# Mutational analysis of an antibody Fv against a winged helix-turn-helix protein

The surface covered by the binder combines a helical face, the loops adjoining it, and a stretch of strands rich in arginine and histidine. It belongs to a winged helix-turn-helix domain-containing protein from an unclassified Streptomyces, and the sequence used may be one domain of that protein.

Target: MPRSLETLLGRPRAQILALLSEPASTTELAHRLNVSPPAVSQHLSVLAAAHLVDRTRHGRHVHYRQSPLGAALHTAQNDPPPHP

Starting Fv: VH: QVQLLESGGKLVKPGGSLRLSCAASGFTFSEYAMIWIRQAPGKGLEWISYIFPYRNYKIYADSLMGRFTISRDNAKNSLYLQMNSLRTEDTAVYYCARLEELEIPGGWPVALFEHWGQGTLVTVSS VL: DIVMTQSPLSLPVTPGEPASISCRSSQSLQDSNGKNYLEWYLQKPGQSPQLLIYLASNRFSGVPDRFSGSGSGTDFTLKISRVEAEDAGVYYCMQVFSPKITFGGGTKVEIK

Computed backbone of the complex, before any changes:
Amino acid sequence: MPRSLETLLGRPRAQILALLSEPASTTELAHRLNVSPPAVSQHLSVLAAAHLVDRTRHGRHVHYRQSPLGAALHTAQNDPPPHP
Amino acid sequence: QVQLLESGGKLVKPGGSLRLSCAASGFTFSEYAMIWIRQAPGKGLEWISYIFPYRNYKIYADSLMGRFTISRDNAKNSLYLQMNSLRTEDTAVYYCARLEELEIPGGWPVALFEHWGQGTLVTVSS
Amino acid sequence: DIVMTQSPLSLPVTPGEPASISCRSSQSLQDSNGKNYLEWYLQKPGQSPQLLIYLASNRFSGVPDRFSGSGSGTDFTLKISRVEAEDAGVYYCMQVFSPKITFGGGTKVEIK
């Protein structure tokens, strides 16, 4: 049950989405996931294209957080699946 | 205008402790990751630690883990480095710097350090 | 950790002449899009480091165009086309491919 998002998104992207309940930069995410920053950026690009994460800027500084859709998806992962 | 000012560097005996401060102004401190970097006399630059905003996640250089603790106080716009069990090889100028991650087209954001403090000298000697 | 190796360690230069500084990394700093996560910093005497180049070849704002960066993968070069007296100091390469950033040992440029 807690792994349903990992099945849909793959483990790295599901972990990134969960971590982005608060804002983070790619440097923080790369360290927490023990992957390269470019690999994190590729996952973030996919999540952003799916509208699951938002990118925010302060001047030139960029960081990410769950979008409203991403937050809802993350929260729903603990719900039992409905019967067909 | 972004400004960073380190303080607290002084002469300390081996085995002693010291807390460094970095006062920040001219930006929303609570939204930025901060870093400590040091430079021993006549030597190059060495990364010490990051502290990230929001959840205060901390990363330390492997060689320094356990003796140094990074912290921040967002209400005071201040970054700290608590140094314990000091050794002569910890003698260095200590810099704070602000981490920026610059967005680039088609790549991952690039970490860079535009803004550095002037440094504070820690001397560890008998 | 990614080891960064610079050469030469010391570089005396006559004003108006070019300078070239080499940096090598123990592993590739290039991502799948061809971007190279290497930066160059200058530390002038008595000052904190200042950023010159990011992504191996991009001049940071306010950096004179006599500074240029090149290279890819594991081998990188900083060139100064015509060295001026204000360019004296220690030049560092730094990798940001890893969150555990590392610096080269530095190249001291001295004006003769």
């Amino acid at each position: 049950m807690p792994r349903s998002l990992e099945t849909l998104l793959g483990r790295p992207r599901a972990q990134i989405l969960a971590l982005l309940s608060e804002p983070a930069s790619t440097t923080e995410l790369a360290h927490r996931l023990n992957v390269s920053p470019p690999a994190v950026s590729q996952h973030l690009s996919v999540l952003a294209a799916a509208h699951l994460v938002d990118r925010t800027r302060h001047g030139r500084h960029v960081h990410y957080r769950q979008s409203p859709l991403g937050a809802a998806l993350h929260t729903a992962q603990n719900d039992p699946p409905p019967h067909p | 205008q972004v400004q960073l000012l380190e303080s607290g560097g002084k002469l300390v005996k081996p085995g002693g402790s010291l807390r460094l401060s970095c006062a920040a102004s001219g930006f929303t401190f609570s939204e930025y990751a901060m870093i400590w970097i040091r430079q021993a006399p006549g030597k190059g630059l060495e990364w010490i630690s990051y502290i990230f905003p929001y959840r205060n996640y901390k990363i330390y250089a492997d060689s320094l883990m356990g003796r140094f603790t990074i912290s921040r106080d967002n209400a005071k716009n201040s970054l700290y480095l608590q140094m314990n069990s000091l050794r002569t090889e910890d003698t260095a100028v200590y810099y704070c710097a602000r981490l920026e991650e610059l967005e680039i087209p088609g790549g991952w954001p690039v970490a860079l350090f535009e803004h550095w403090g002037q440094g504070t000298l820690v001397t560890v000697s008998s | 950790d990614i080891v960064m190796t610079q050469s030469p360690l010391s570089l005396p230069v006559t004003p108006g002449e070019p300078a070239s500084i080499s940096c090598r990394s123990s592993q590739s700093l290039q991502d799948s899009n061809g971007k190279n996560y290497l930066e160059w910093y200058l530390q002038k005497p008595g000052q904190s480091p200042q950023l010159l180049i990011y992504l191996a070849s991009n001049r940071f704002s306010g950096v004179p165009d006599r500074f240029s960066g090149s290279g890819s993968g594991t081998d990188f070069t900083l060139k100064i086309s015509r060295v001026e007296a204000e360019d004296a100091g220690v030049y560092y390469c730094m990798q940001v491919f890893s969150p555990k950033i590392t610096f080269g040992g530095g190249t001291k440029v001295e004006i003769k």

Binder residues carry the prefix HC (heavy chain) or LC (light chain), and residues without either prefix belong to the target. Numbering is sequential along each chain and follows no antibody scheme. Nothing was measured: all structures and outcomes are computed predictions. Each mutant is made from, and compared with, the best design so far, called the working design.

## 1. HC Y54F

Under HC Y54F, predicted affinity hardly moves, and the mutation is not retained. Like tyrosine, phenylalanine rests against target P23, and it also reaches H63, so the hydroxyl appears dispensable. Elsewhere in CDR-H2, HC Y57 loses its hold on target H31 without evident net cost.

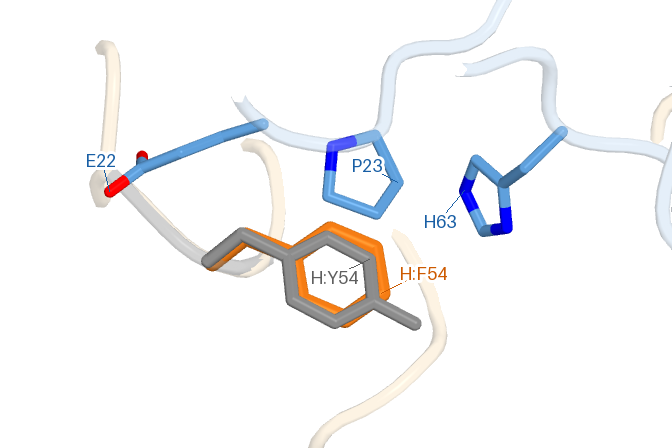
HC Y54F beside target E22, P23 and H63, with the old side chain gray, the new one orange and target residues blue. These views use one predicted model apiece and draw its polar contacts as dashes; the discussion ignores those that don't recur across predictions.

## 2. HC E101R

The computed verdict on HC E101R is strongly detrimental. This CDR-H3 glutamate hydrogen-bonds to target S25, T26 and T27, while its backbone bonds to H61 and V62. With arginine, the complex cannot be modelled reliably. A long, positive hydrogen-bond donor probably cannot replace a carboxylate accepting bonds at the start of a helix.

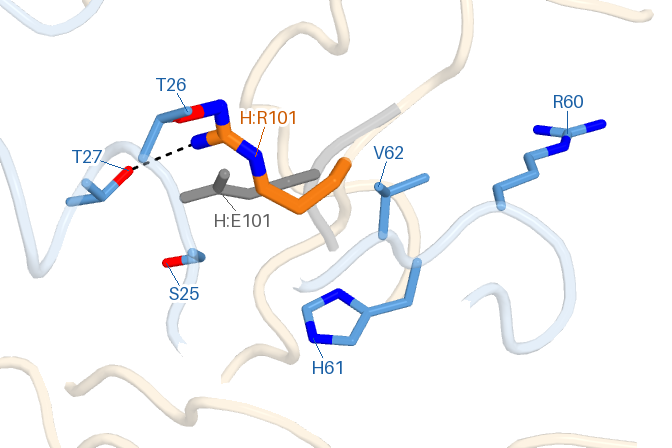
HC E101R with target S25, T26, T27, H61 and V62.

## 3. HC Y54N + LC F60M

HC Y54N + LC F60M greatly weakens predicted binding. The original rings lie against target P23 and R60, respectively, and the mutant yields no trustworthy structure. Lost aromatic packing is a plausible cause, but the two effects cannot be separated.

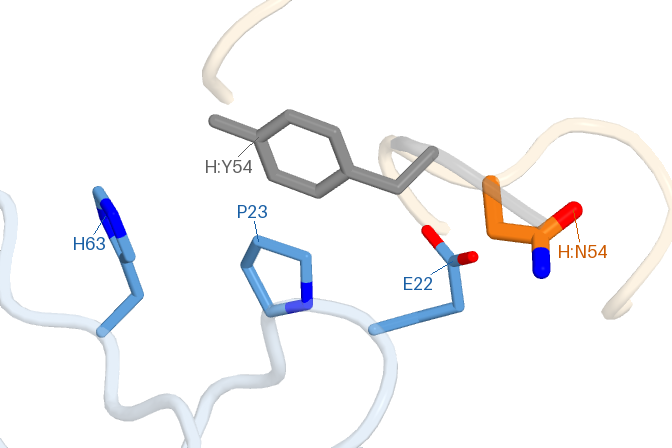
HC Y54N near target E22, P23 and H63.

## 4. HC F52D + LC P99D

The binder bearing HC F52D + LC P99D is predicted to underperform the working design. HC F52 covers target T27 and E28, and LC P99 meets A30 and H31 on the same helix. The mutant's placement is uncertain. Either aspartate could be costly to bury, and the HC one might also repel E28.

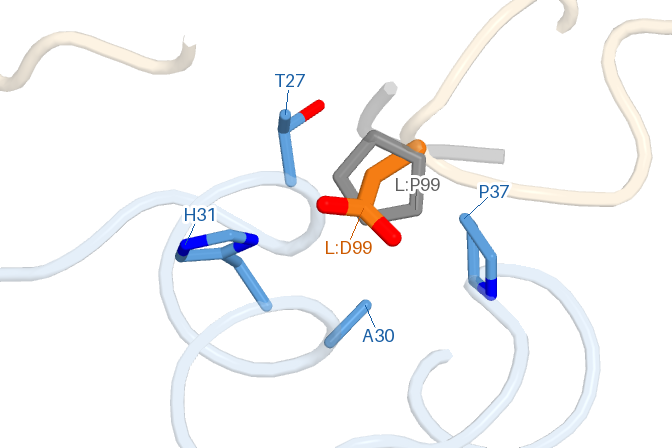
LC P99D with target T27, A30, H31 and P37.

## 5. HC Y32G

The binding prediction for HC Y32G is essentially no change, and the tyrosine stays. Removing this CDR-H1 ring nearly abolishes the position's contact with target H61. However, HC R98 now packs against that histidine and hydrogen-bonds to it, which may compensate.

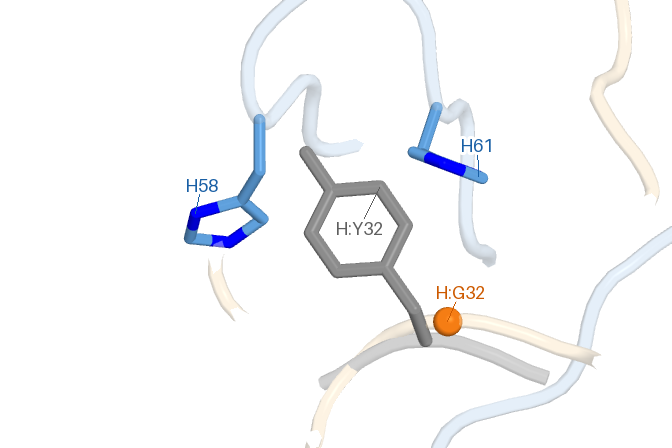
HC Y32G beside target H58 and H61.

## 6. HC Y32N + HC Y57N

Under HC Y32N + HC Y57N, modelled affinity moves downward. HC N32 only grazes target H61. HC Y57 spans E28, H31 and R32 and hydrogen-bonds to H31, whereas asparagine packs and bonds with E28 alone. Reduced coverage of the helix may matter, although neither mutation is tested by itself.

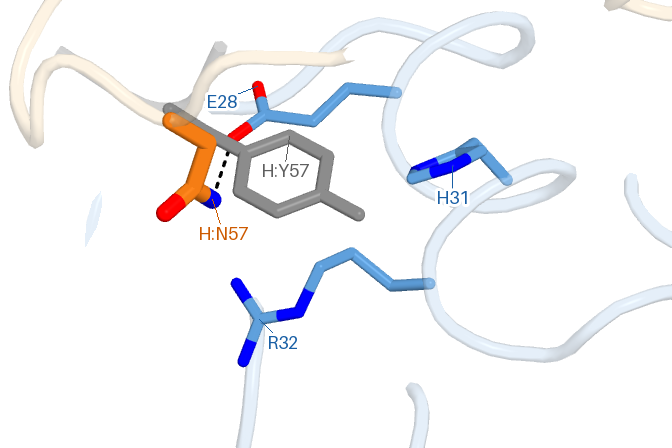
HC Y57N facing target E28, H31 and R32.

## 7. HC W108G

The HC W108G mutant is assessed as beneficial to predicted binding and becomes the working design. The CDR-H3 tryptophan leans on target P37 and S41. With glycine, the backbones of both HC G108 and HC P109 hydrogen-bond to S41, and HC Y50 gains contact with T27. Removing the bulky ring seems to let the loop's main chain settle against the helix.

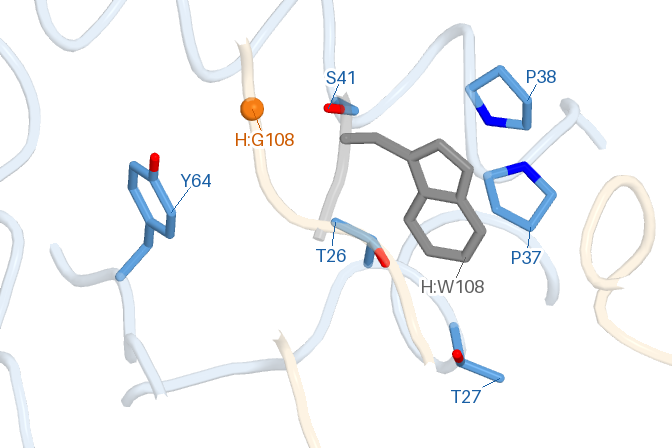
HC W108G among target T26, T27, P37, P38, S41 and Y64.

## 8. LC Y37R

LC Y37R sharply weakens computed binding. In the working design, this CDR-L1 tyrosine lies against target P38, while arginine only brushes P37 and P38. Proline rings pack well on aromatic faces, and a flexible, charged side chain is probably a poor substitute.

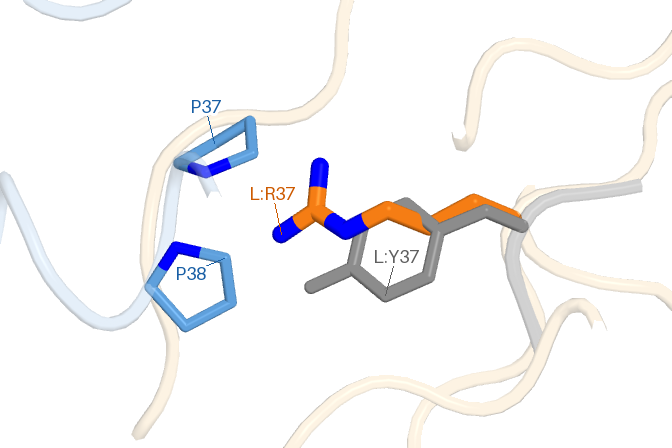
LC Y37R near target P37 and P38, with the old binder laid onto the new pose.

## 9. HC Y57N + HC I59T

The binder bearing HC Y57N + HC I59T is expected to perform like the working design and is not carried forward. Asparagine again gives up target H31, bonding to E28 and touching R32. Threonine keeps the isoleucine's packing on H31 and adds a hydrogen bond to it, possibly replacing the one that tyrosine supplies.

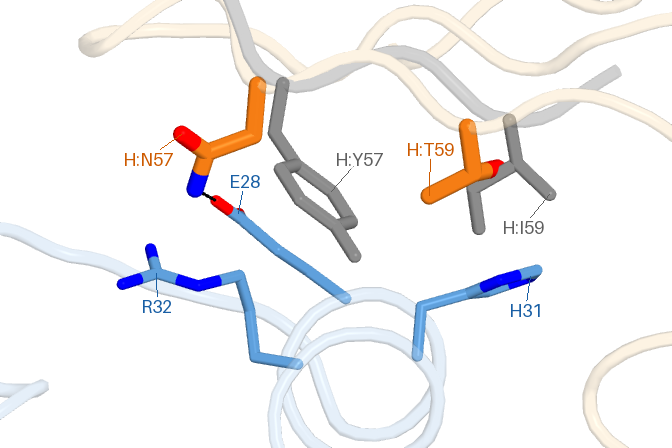
HC Y57N + HC I59T with target E28, H31 and R32.

## 10. HC F52G + HC Y57F

The predicted result for HC F52G + HC Y57F is a loss. Glycine surrenders the packing on target T27 and nearly all contact with E28. HC F57 still covers E28, H31 and R32 but has no hydroxyl to bond with H31. Either loss could contribute, and new contacts from HC Y50 to S25 and E28 apparently do not make up the difference.

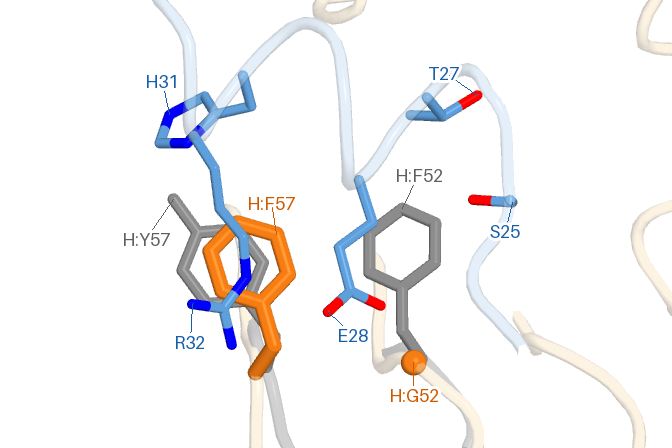
HC F52G + HC Y57F alongside target S25, T27, E28, H31 and R32.

## 11. LC S61G

Under LC S61G, computed affinity stays about level, and serine is kept. This CDR-L2 residue sits at the fringe of the interface, scarcely reaching target R60. Glycine makes no consistent contact, so there seems to be little to lose.

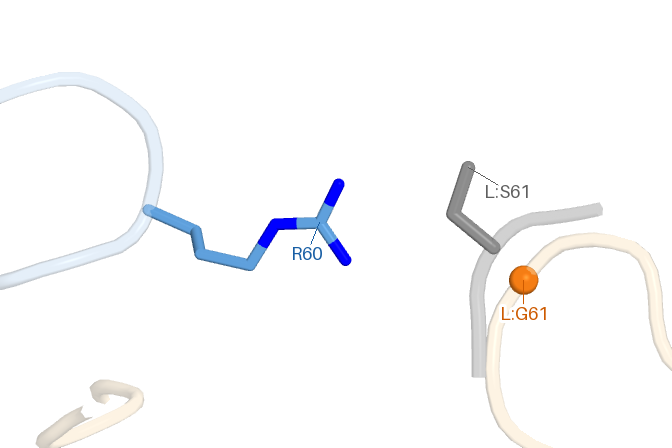
LC S61G near target R60.

## 12. HC G108S

The modelled verdict on HC G108S is detrimental. Serine still hydrogen-bonds to target S41, but through its side chain in place of the backbone, and HC Y50 loses contact with T27. Since glycine is preferred to both tryptophan and serine, the loop may need its conformational freedom or the close approach that it permits.

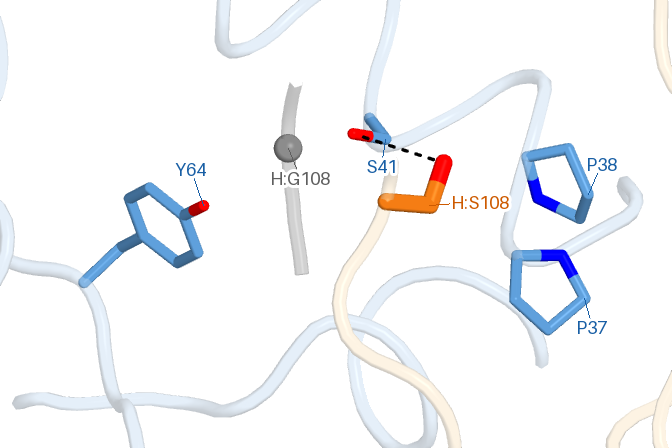
HC G108S with target P37, P38, S41 and Y64.

## 13. LC Y37F

LC Y37F leaves predicted binding much the same and is not adopted. Phenylalanine preserves the tyrosine's packing on target P38. Set beside the large loss with arginine, this suggests that the ring matters and the hydroxyl adds little.

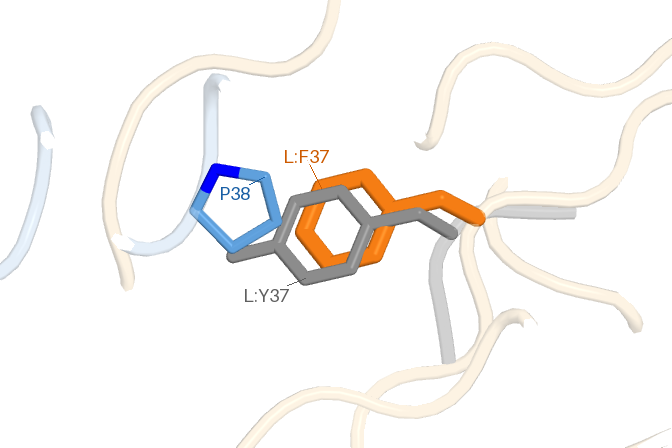
LC Y37F beside target P38.

## 14. HC F52Q

The binder bearing HC F52Q falls far below the working design in predicted binding. Where phenylalanine sits against target T27 and E28, glutamine makes only glancing contact with P23 and E28. This single mutation isolates the position, and it agrees with the paired aspartate and glycine mutants in suggesting a need for a broad, nonpolar side chain.

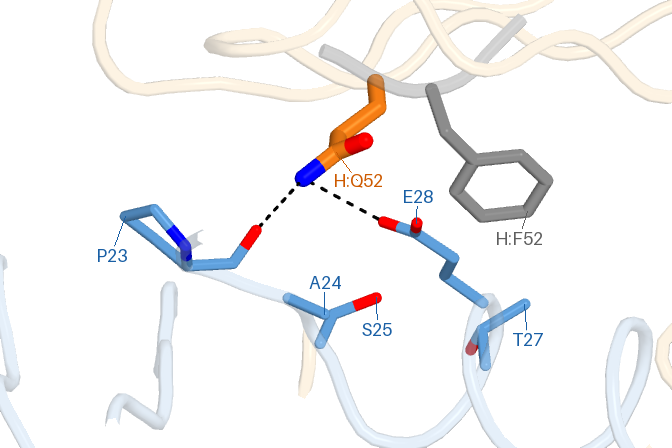
HC F52Q among target P23, A24, S25, T27 and E28.

## 15. HC L99G

The binding prediction for HC L99G is a loss. Leucine only skims target S25, T27 and H61, and glycine keeps just the faint H61 contact, so direct packing explains little. The leucine may instead support CDR-H3 and its neighbours: without it, HC E101 loses a hydrogen bond to T26 and HC Y50 leaves T27.

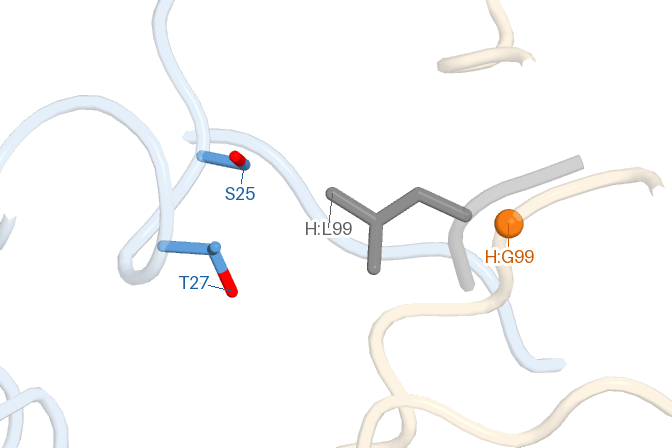
HC L99G near target S25 and T27.

## 16. HC P109T + LC I101P

Under HC P109T + LC I101P, predicted affinity moves upward, and both mutations join the working design. HC P109 packs against target T26, S41, L44, V62 and Y64. Threonine keeps the V62 packing and the backbone bond to S41, and adds side-chain and backbone hydrogen bonds to T26, which HC E101 releases.

Unlike proline, threonine offers a hydroxyl and a backbone NH, which may suit this polar patch. Neither residue at LC position 101 contacts the target consistently, but an indirect effect through CDR-L3 is possible, so the gain belongs to the pair.

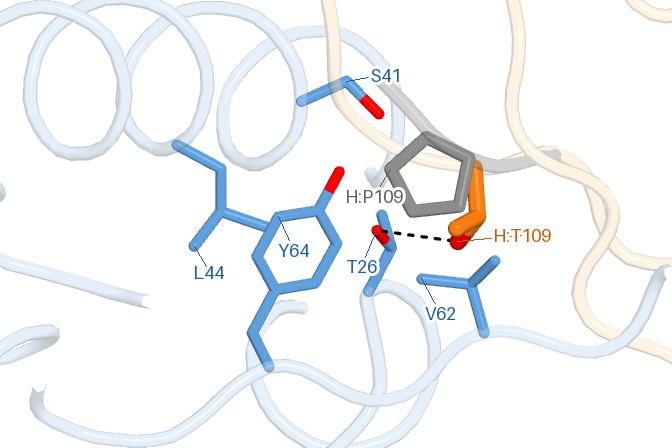
HC P109T with target T26, S41, L44, V62 and Y64.

## 17. HC Y57F

The computed verdict on HC Y57F alone is detrimental. Phenylalanine stays against target H31 and R32 but loses the H31 hydrogen bond and the E28 packing, and the salt bridge from HC R55 to E22 also disappears. The hydroxyl may help to position CDR-H2. Its bond is unlikely to be the whole explanation, because mutants 1 and 5 lose it without penalty.

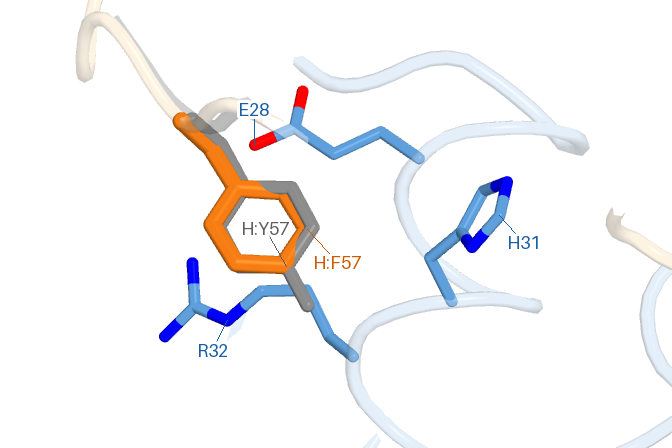
HC Y57F facing target E28, H31 and R32.

## The final design and the target's preferences

The best design overall is mutant 16, which carries HC W108G + HC P109T + LC I101P. It is predicted to bind far better than the starting Fv, and its interface is modelled with confidence.

Final Fv: VH: QVQLLESGGKLVKPGGSLRLSCAASGFTFSEYAMIWIRQAPGKGLEWISYIFPYRNYKIYADSLMGRFTISRDNAKNSLYLQMNSLRTEDTAVYYCARLEELEIPGGGTVALFEHWGQGTLVTVSS VL: DIVMTQSPLSLPVTPGEPASISCRSSQSLQDSNGKNYLEWYLQKPGQSPQLLIYLASNRFSGVPDRFSGSGSGTDFTLKISRVEAEDAGVYYCMQVFSPKPTFGGGTKVEIK

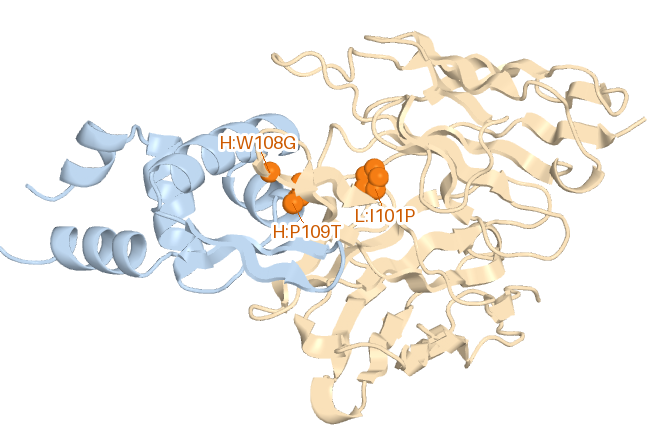
The whole final complex, with the target pale blue, the binder pale orange and side chains that differ from the start as orange spheres.

In CDR-H3, the predictions favor close hydrogen bonding over bulk. HC E101 ties target S25 and T27 to the strand residues H61 and V62. Glycine is preferred at HC 108, where its backbone bonds to Y64 in the final model, and HC T109, favored together with LC P101, engages T26 and S41. HC E103 forms salt bridges with target R55 and R57, although no mutant tests their value.

Around this loop, the predictions favor aromatic rings: phenylalanine at HC 52 over T27 and E28, tyrosine or phenylalanine at LC 37 against P38, and tyrosine at HC 57 across E28, H31 and R32. Asparagine at HC 57 is a comparable option when accompanied by threonine at HC 59. The HC Y32 ring, the HC Y54 hydroxyl and the LC S61 side chain each appear dispensable.

The changes most clearly to avoid are arginine at HC 101 or LC 37 and glutamine at HC 52. Smaller predicted losses argue against serine at HC 108, stripping the side chain from HC L99, and removing the hydroxyl from HC Y57.